Minibinder for Immunity protein 50 of a polymorphic toxin system (Microbacterium)

The target is Immunity protein 50 of polymorphic toxin system, from Microbacterium; the sequence may be one domain of it.
Target sequence: MRPFGPRSYVVSLEVPFGFGDDVELDHDPASLRHGLKPFLRIDLTLYELPIPDFTTTYGIYFATPPLAEQLRPLRGLREREFSLSFDPQMQELGAFEGKQLPELVCFDVTGTFGVDDFSHVEGEADLLVSQRAAAALRRFDLGQLGTIRRFRRAR
Starting binder, 94 residues: NKKRKLFKLLRKIHKILAKAFQKLLYLDDDDEEIKKVVEELEEEIKESFEETLEAATDEEERKWIEEIRDKFLEVFGTNNNPLALIFTLVKILK

Predicted complex (target, then binder):
């Protein structure tokens, strides 16, 4: 017997990244609001380690390779190229002594709410996921601040 | 390290900016909601500076935090596009 109706979930994630020197924007920041693509090149710095298996910054999402393997069959993500380095200021503090940059896969969200497994809707900053995407994510470390909650549309 | 509270603050503020940016990215042409996001952003940033200054005891570190705070507050005093405002603030963090 099937459970009642499909459910959607809102995923809130930790943000362990800053902008690197080589980040490139598609358009003047003053014009970004009207559907313009914000990024030509994603170049980030890492503020901390360890990081969760699923993280985000500025509308893009990052998964460790084992999690990425679970997400690739799902609908609504597109892989993107990116570069990553240690944040110089945190490195000065010794935050990364004896550590290596994590291997990550970068995703854009391309899905449609109610159709695909990953999407965004107007008025919700956090990621919308299907029930099966939520189930996959629950098997991984989302960190202390990472949450998955049922989506309830505000009127 | 004498800069520990400063760098923790900068990391926190960048996380706040990233979330505000994401909200603005998914809000289309709703001036009232955009204004609310910018107001909440300014409040969160001011609170973060205040909390950090209350905890900071090293005078040189306090000076650095206050200098960055003053630069941030100057940016909020303009009528810039909200996304441009966020990118200007990100530049200060670098």
């Amino acid at each position: 017997m099937r459970p009642f109706g499909p459910r959607s979930y809102v995923v809130s994630l930790e943000v362990p990244f800053g902008f690197g020197d080589d980040v490139e924007l598609d358009h003047d920041p003053a014009s970004l609001r009207h559907g313009l693509k914000p990024f030509l090149r994603i170049d980030l710095t890492l503020y901390e380690l360890p990081i969760p298996d699923f993280t985000t910054t500025y509308g893009i999402y990052f998964a460790t390779p084992p999690l990425a393997e679970q997400l690739r069959p799902l609908r609504g993500l597109r892989e993107r190229e990116f570069s990553l380095s240690f944040d110089p200021q945190m490195q000065e503090l010794g935050a990364f002594e004896g550590k290596q940059l994590p291997e990550l896969v970068c995703f854009d969200v391309t899905g449609t709410f109610g159709v695909d497994d990953f999407s965004h809707v107007e008025g919700e900053a956090d990621l919308l996921v299907s029930q099966r995407a939520a189930a996959a994510l629950r098997r991984f470390d989302l960190g202390q601040l990472g949450t998955i909650r049922r989506f309830r549309r505000a009127r | 390290n004498k800069k520990r509270k400063l760098f923790k603050l900068l990391r926190k503020i960048h996380k706040i900016l990233a979330k505000a940016f994401q909200k603005l990215l998914y809000l289309d042409d709703d001036d009232e909601e955009i204004k609310k996001v910018v107001e909440e952003l300014e409040e969160e940033i001011k609170e973060s500076f205040e909390e950090t200054l209350e905890a900071a005891t090293d005078e040189e570190e306090r000076k650095w935090i206050e200098e960055i705070r003053d630069k941030f507050l100057e940016v909020f005093g303009t009528n810039n596009n909200p996304l441009a405002l966020i990118f200007t603030l990100v530049k200060i963090l670098k």
The structures and mutation effects described here are all computed by a structural model; they are likely, but none has been verified by experiment.

Round 1 applies L10V, A18I and Y26N to the starting design, all in the binder's first helix. The triple mutant strongly underperforms the incumbent (the best design so far) in silico, so the starting design stays. In the incumbent, the binder's A18 rests against the target's Y58 and its Y26 against the target's H120, while L10 has no steady contact. The variant has no reliably predicted binding arrangement, so its new contacts can't be read. One possible factor is the extra bulk of isoleucine where a small alanine meets Y58, but the three mutations can't be separated here.

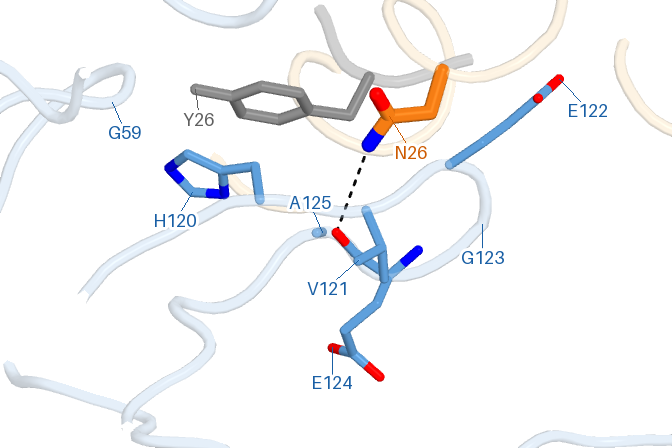
Close-up of Y26N, with the old side chain in gray, the new one in orange and the target's residues, including H120, E122 and A125, in blue. Here and below, any dashes link polar atoms that lie close in one sampled model; the text counts only contacts that most of the models share.

Round 2 tests Y26N alone, again on the starting design. It is expected to hurt, plainly though less severely than the triple mutant, and is not kept. The binder's Y26 packs against the target's H120; N26 only grazes the target loop from V121 to E124. The binder's Q22 also loses its hydrogen bond to the backbone of the target's A125. New contacts appear elsewhere, among them a salt bridge from the binder's R11 to the target's E14, but they don't make up the difference. The likely reason is that asparagine is too small and polar to replace the tyrosine ring against H120.

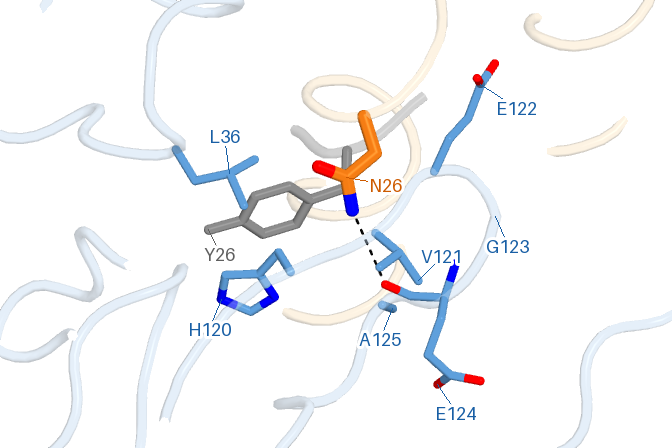
Close-up of Y26N beside the target's H120, V121, E122, G123 and E124.

Round 3 makes N1H, at the binder's N-terminus, on the starting design. The mutant outperforms the incumbent in silico by a wide margin and becomes the new incumbent. N1 has no steady contact with the target, whereas H1 hydrogen-bonds to the target's E92 and packs against E92 and L93. The binder's R4 now packs on that same L93. Two contacts disappear: the salt bridge from the binder's K19 to the target's D126, and the packing of the binder's F87 on the target's F19. Histidine probably suits this spot because its ring can both cover a surface and hydrogen-bond to an acid.

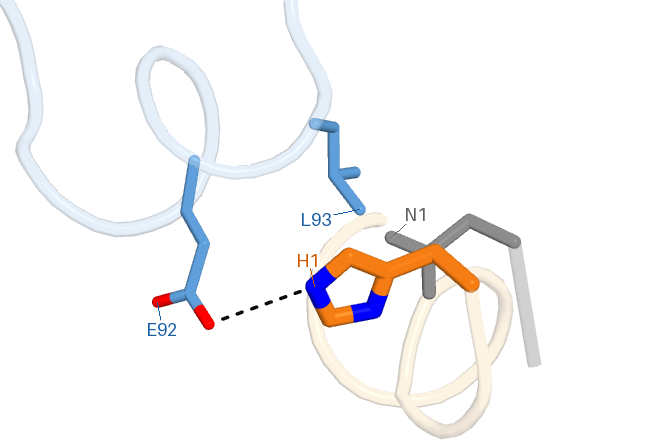
Close-up of N1H with the target's E92 and L93.

Round 4 makes Q22E, in the middle of the first helix, on the design carrying N1H. It is expected to hurt badly, and the incumbent stays. The binder's Q22 hydrogen-bonds to the backbone of the target's G59 and A125 and to the side chain of Y61. E22 keeps only the bond to G59's backbone, though it still packs on G59 and A125. The binder's K19 regains its salt bridge with the target's D126, while R4 loses L93 and Y26 loses G35. A likely cause is charge: glutamate brings a negative side chain near a target loop that already holds E122, E124 and D126.

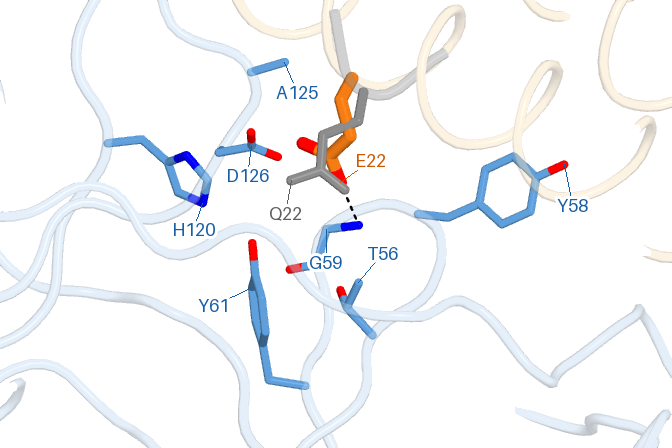
Close-up of Q22E with the target's G59, Y61, A125 and D126.

Round 5 combines F21G and Y26H in the first helix with A84Y in the fourth, on the same incumbent. This set underperforms strongly in silico and is dropped. The binder's F21 packs on the target's P38 and Y58; G21 has only a faint contact with Y58. H26 still packs on the target's H120 and adds a hydrogen bond to it, but the packing on G35 and the backbone bond to G123 are gone. Y84 loses even the light touch A84 has on the target's P29, and the binder's H1 lets go of E92. Removing a whole aromatic side chain at 21 probably costs a good deal, though the round can't assign shares.

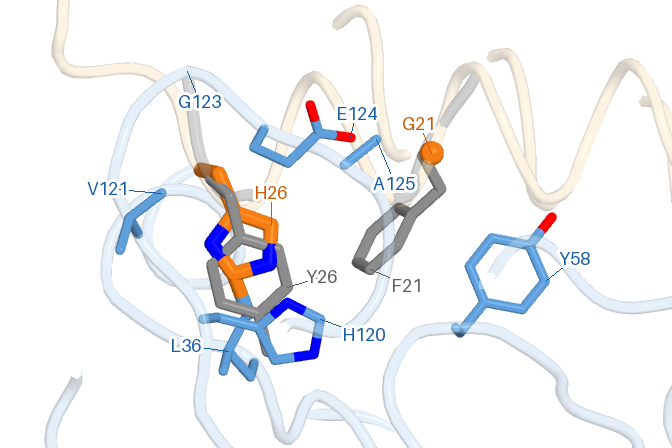
Close-up of Y26H and F21G with the target's Y58, H120, G123 and A125.

Round 6 takes R4M, H14F and K23W together, all in the first helix. The combination is expected to hurt badly, and the incumbent stands. In it, the binder's R4 packs on the target's L93, K23 packs on A125, and H14 sits among G18, F19, Y47 and Y58 with hydrogen bonds to both tyrosines. The model settles on no dependable placement for the variant, so the replacements' contacts are unknown. Phenylalanine can't form the side-chain hydrogen bonds that histidine can, which may contribute, but nothing here isolates H14F.

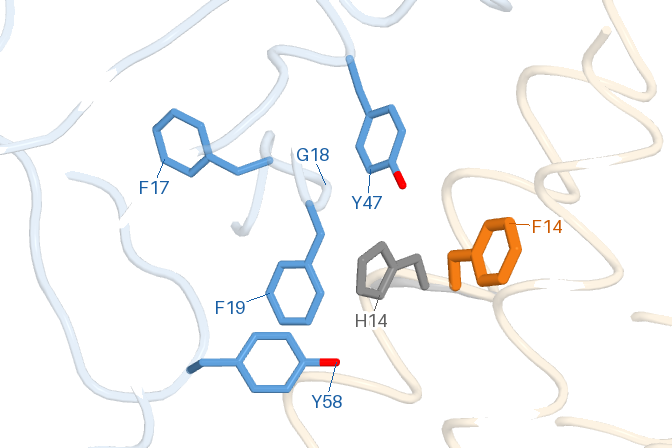
Close-up of H14F, laid onto the earlier design's pose, with the target's G18, F19, Y47 and Y58.

Round 7 brings K8L in the first helix, D28G in the loop after it, and N81H in the loop before the fourth helix. Together they plainly outperform the incumbent in silico, and all three are carried forward. L8 packs on the target's M90, where K8 only brushes L93. D28 lies close to the target's E122, and G28 removes that like-charged neighbour. H81 packs on the target's P29, which N81 hardly reaches. Each change plausibly helps, by greasy contact, by relief of repulsion or by added surface, but the gain belongs to the set.

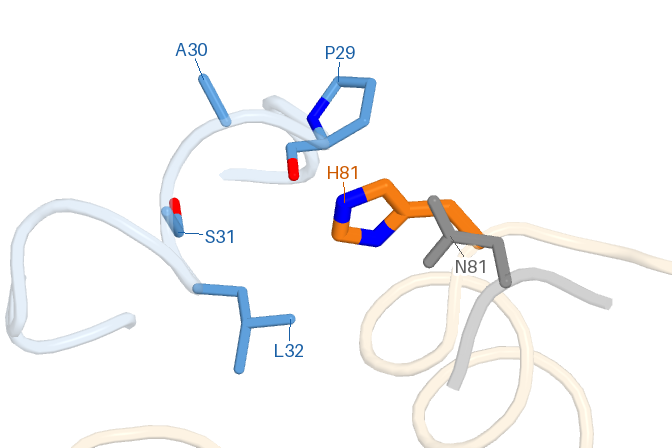
Close-up of N81H with the target's P29, A30, S31 and L32.

Round 8 makes K15H, in the first helix, on the design from round 7. The mutant underperforms by a large margin in silico, and the incumbent stays. The binder's K15 forms a salt bridge with the target's E48; H15 packs on V15 instead and leaves E48 unpaired at this position. Nearby, the binder's R11 loses M90 and H14 loses its contacts with Y58. The simplest reading is that a shorter, less reliably charged side chain can't replace lysine opposite this glutamate.

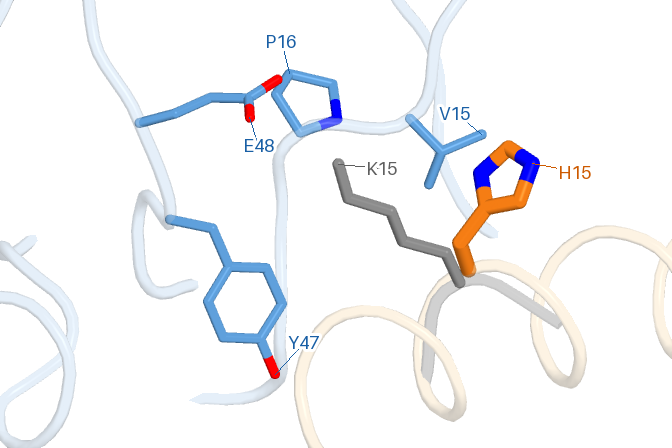
Close-up of K15H with the target's V15, P16, Y47 and E48.

Round 9 combines L10Q, H14E and Q22E along the first helix. This set is expected to hurt badly and is not kept. Q10 brushes the target's Q89 just as L10 does. E14 keeps the hydrogen bonds to the target's Y47 and Y58, with its packing reduced to G18 and Y47. E22 keeps its bond to Y61 but loses those to the backbone of G59 and A125. Since Q22E alone also does badly in round 4, the same unwelcome negative charge is a reasonable suspect, though the combination doesn't prove it.

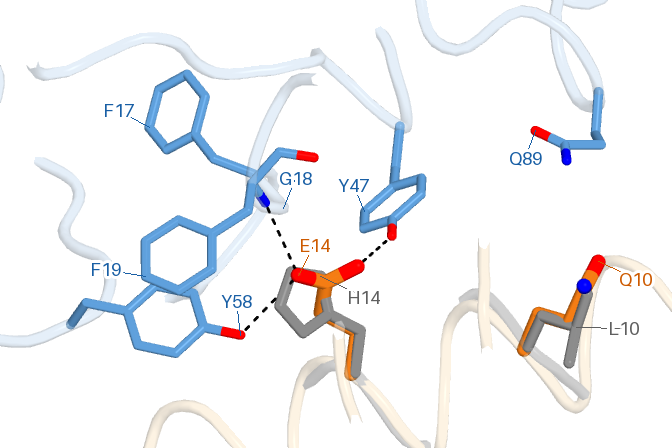
Close-up of H14E and L10Q with the target's G18, F19, Y47, Y58 and Q89.

Round 10 changes L24M and L25D near the end of the first helix, D29K in the following loop, and K94A at the C-terminus. The quadruple mutant strongly underperforms in silico, leaving the incumbent in place. The binder's K94 makes a salt bridge with the target's D21 and a hydrogen bond to the backbone of G20; A94 makes neither. D25 trades leucine's packing on G35 for packing on H34 and hydrogen bonds to the backbone of H34 and G35. K29 only skims L32, R33 and H34, and position 24 has no steady contact either way. Losing the charged partner of D21 is a likely part of the cost.

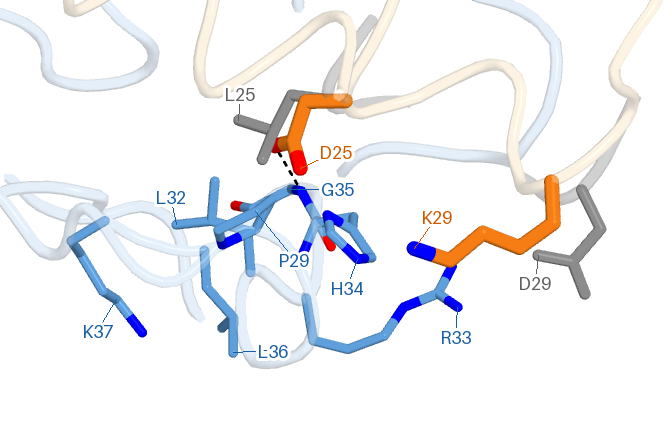
Close-up of L25D and D29K with the target's L32, R33, H34 and G35.

Round 11 tries R11Q, L25W and Y26K, all in the first helix. The variant is expected to hurt badly, and the incumbent remains. There, the binder's R11 packs on the target's Y47 and M90 and forms a salt bridge with E48, L25 packs on G35, and Y26 packs on H120 and A125 with a backbone bond to G123. The mutant has no trustworthy predicted pose to compare. Glutamine's lack of charge would remove R11's salt bridge, which may matter, but the other two changes are mixed in.

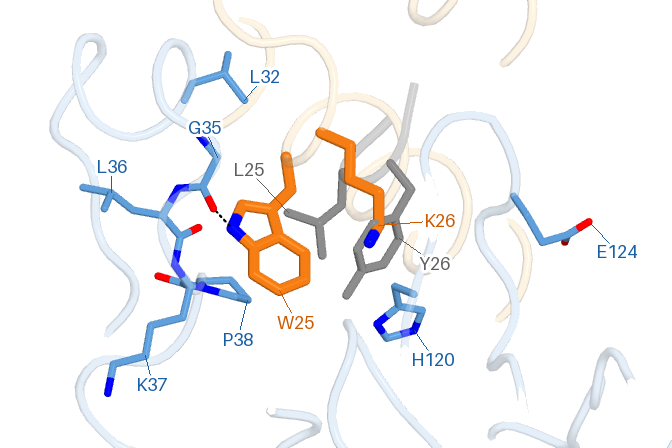
Close-up of L25W and Y26K with the target's G35, P38, H120 and E124.

Round 12 makes H14E alone. In silico it performs about level with the incumbent, so it is not adopted. E14 keeps the hydrogen bonds to the target's Y47 and Y58 and still packs on G18, Y47 and Y58; it gives up packing on F19 but gains a bond from its own backbone to that residue. Glutamate probably passes here because, like histidine, it can hydrogen-bond to the two tyrosines. The result also suggests that round 9's failure comes mainly from L10Q, Q22E or the combination, not from H14E by itself.

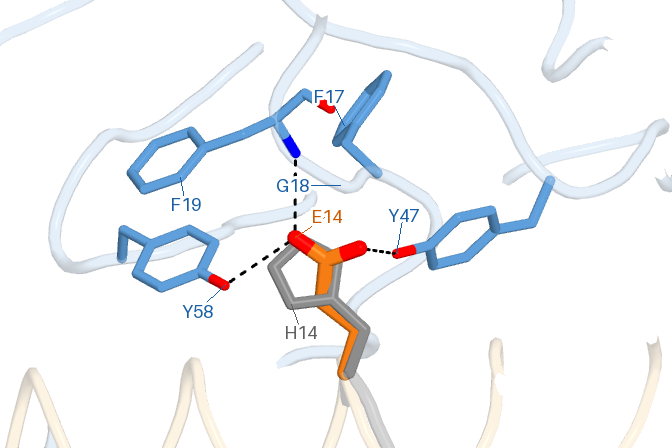
Close-up of H14E with the target's G18, F19, Y47 and Y58.

Round 13 joins R11Y, A18G and Y26V in the first helix with K94D at the C-terminus. It underperforms by a large margin in silico, and the incumbent stays. The residues replaced include the binder's R11, paired with the target's E48, and K94, paired with D21; A18 packs on Y58 and Y26 on H120 and A125. Again the model offers no convincing pose. K94D puts a negative charge where a positive one faces D21, a probable handicap, but one of four changes.

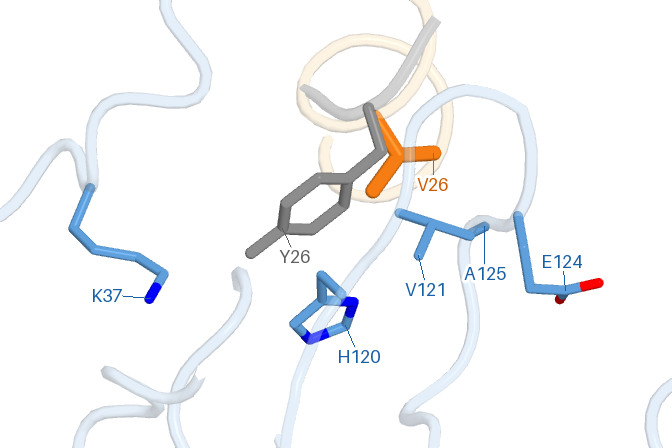
Close-up of Y26V, laid onto the earlier design's pose, with the target's H120, V121, E124 and A125.

Round 14 applies F7M, L10D, K23E and Y26F, all in the first helix. This set is expected to hurt badly and is discarded. M7 packs on the target's Q89 and M90 but no longer on E92 or L93. D10 gains a hydrogen bond to Y47, and E23 still packs on A125 as K23 does. F26 stays on H120 but loses A125 and the backbone bond to G123. The binder's H1 and R4 both lose L93, and L8 loses M90. Swapping a positive for a negative charge at 23, near the target's acidic loop, may add to the harm.

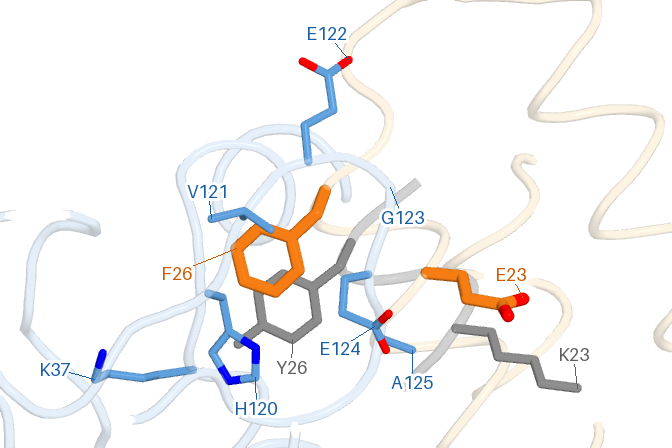
Close-up of Y26F and K23E with the target's H120, E122, G123, E124 and A125.

Round 15 makes F21W in the first helix, H81N in the loop before the fourth, and L83F and L93T in the fourth helix. The set plainly outperforms the incumbent in silico and replaces it. W21 packs on the target's L32 and Y58, giving up P38. N81, a return to the starting residue, hydrogen-bonds to the backbone of A30 and packs on it, whereas H81 packs on P29. F83 stays on L32, and T93 gains a bond from its backbone to Q89. The binder's H14 loses G18, F19 and its bond to Y58. Larger aromatic surfaces at 21 and 83 probably help cover L32, but no single mutation can claim the gain.

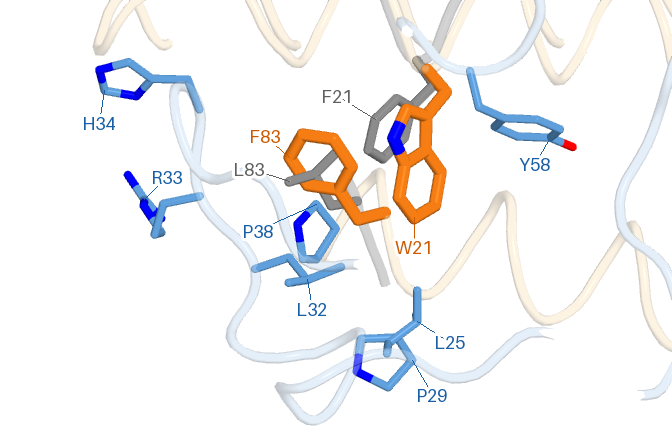
Close-up of F21W and L83F with the target's L32, P38 and Y58.

The design from round 15 is the overall best, and is predicted to be far better than the start. It differs by N1H, K8L, F21W, D28G, L83F and L93T.
Final binder: HKKRKLFLLLRKIHKILAKAWQKLLYLGDDDEEIKKVVEELEEEIKESFEETLEAATDEEERKWIEEIRDKFLEVFGTNNNPFALIFTLVKITK

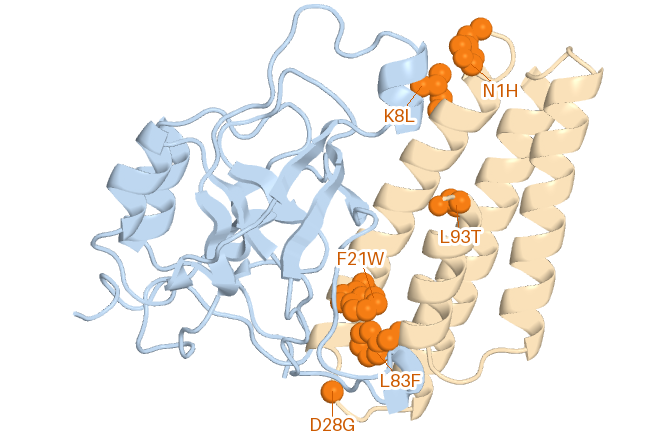
The whole final complex, target in pale blue and binder in pale orange, with the side chains that differ from the start as orange spheres.

For this target, the predictions favor a first helix that combines aromatic, polar and positively charged side chains. The clearest lessons come from single mutations. Position 1 favors histidine, beside the target's E92 and L93. Position 15 favors lysine opposite E48, and position 22 favors glutamine, whose neutral side chain reaches G59, Y61 and A125. Position 26 favors tyrosine against H120: asparagine alone hurts, and histidine, lysine, valine and phenylalanine all appear only in sets that fail. Position 14 accepts histidine or glutamate beside Y47.

Other lessons rest on combined mutations and are less certain. A large aromatic at 21 suits Y58 and L32, and an aromatic at 83 also suits L32. A greasy residue at 8 suits M90 and L93. It seems wise to keep arginine at 11 for E48 and lysine at 94 near G20 and D21, since every set that replaces either one fails.

The main thing to avoid is added negative charge near the target's E122, E124 and D126, as Q22E shows most directly; the set containing D28G, which removes such a charge, does better. Also best avoided are small or poorly matched replacements for Y26, and the loss of lysine's positive charge opposite E48.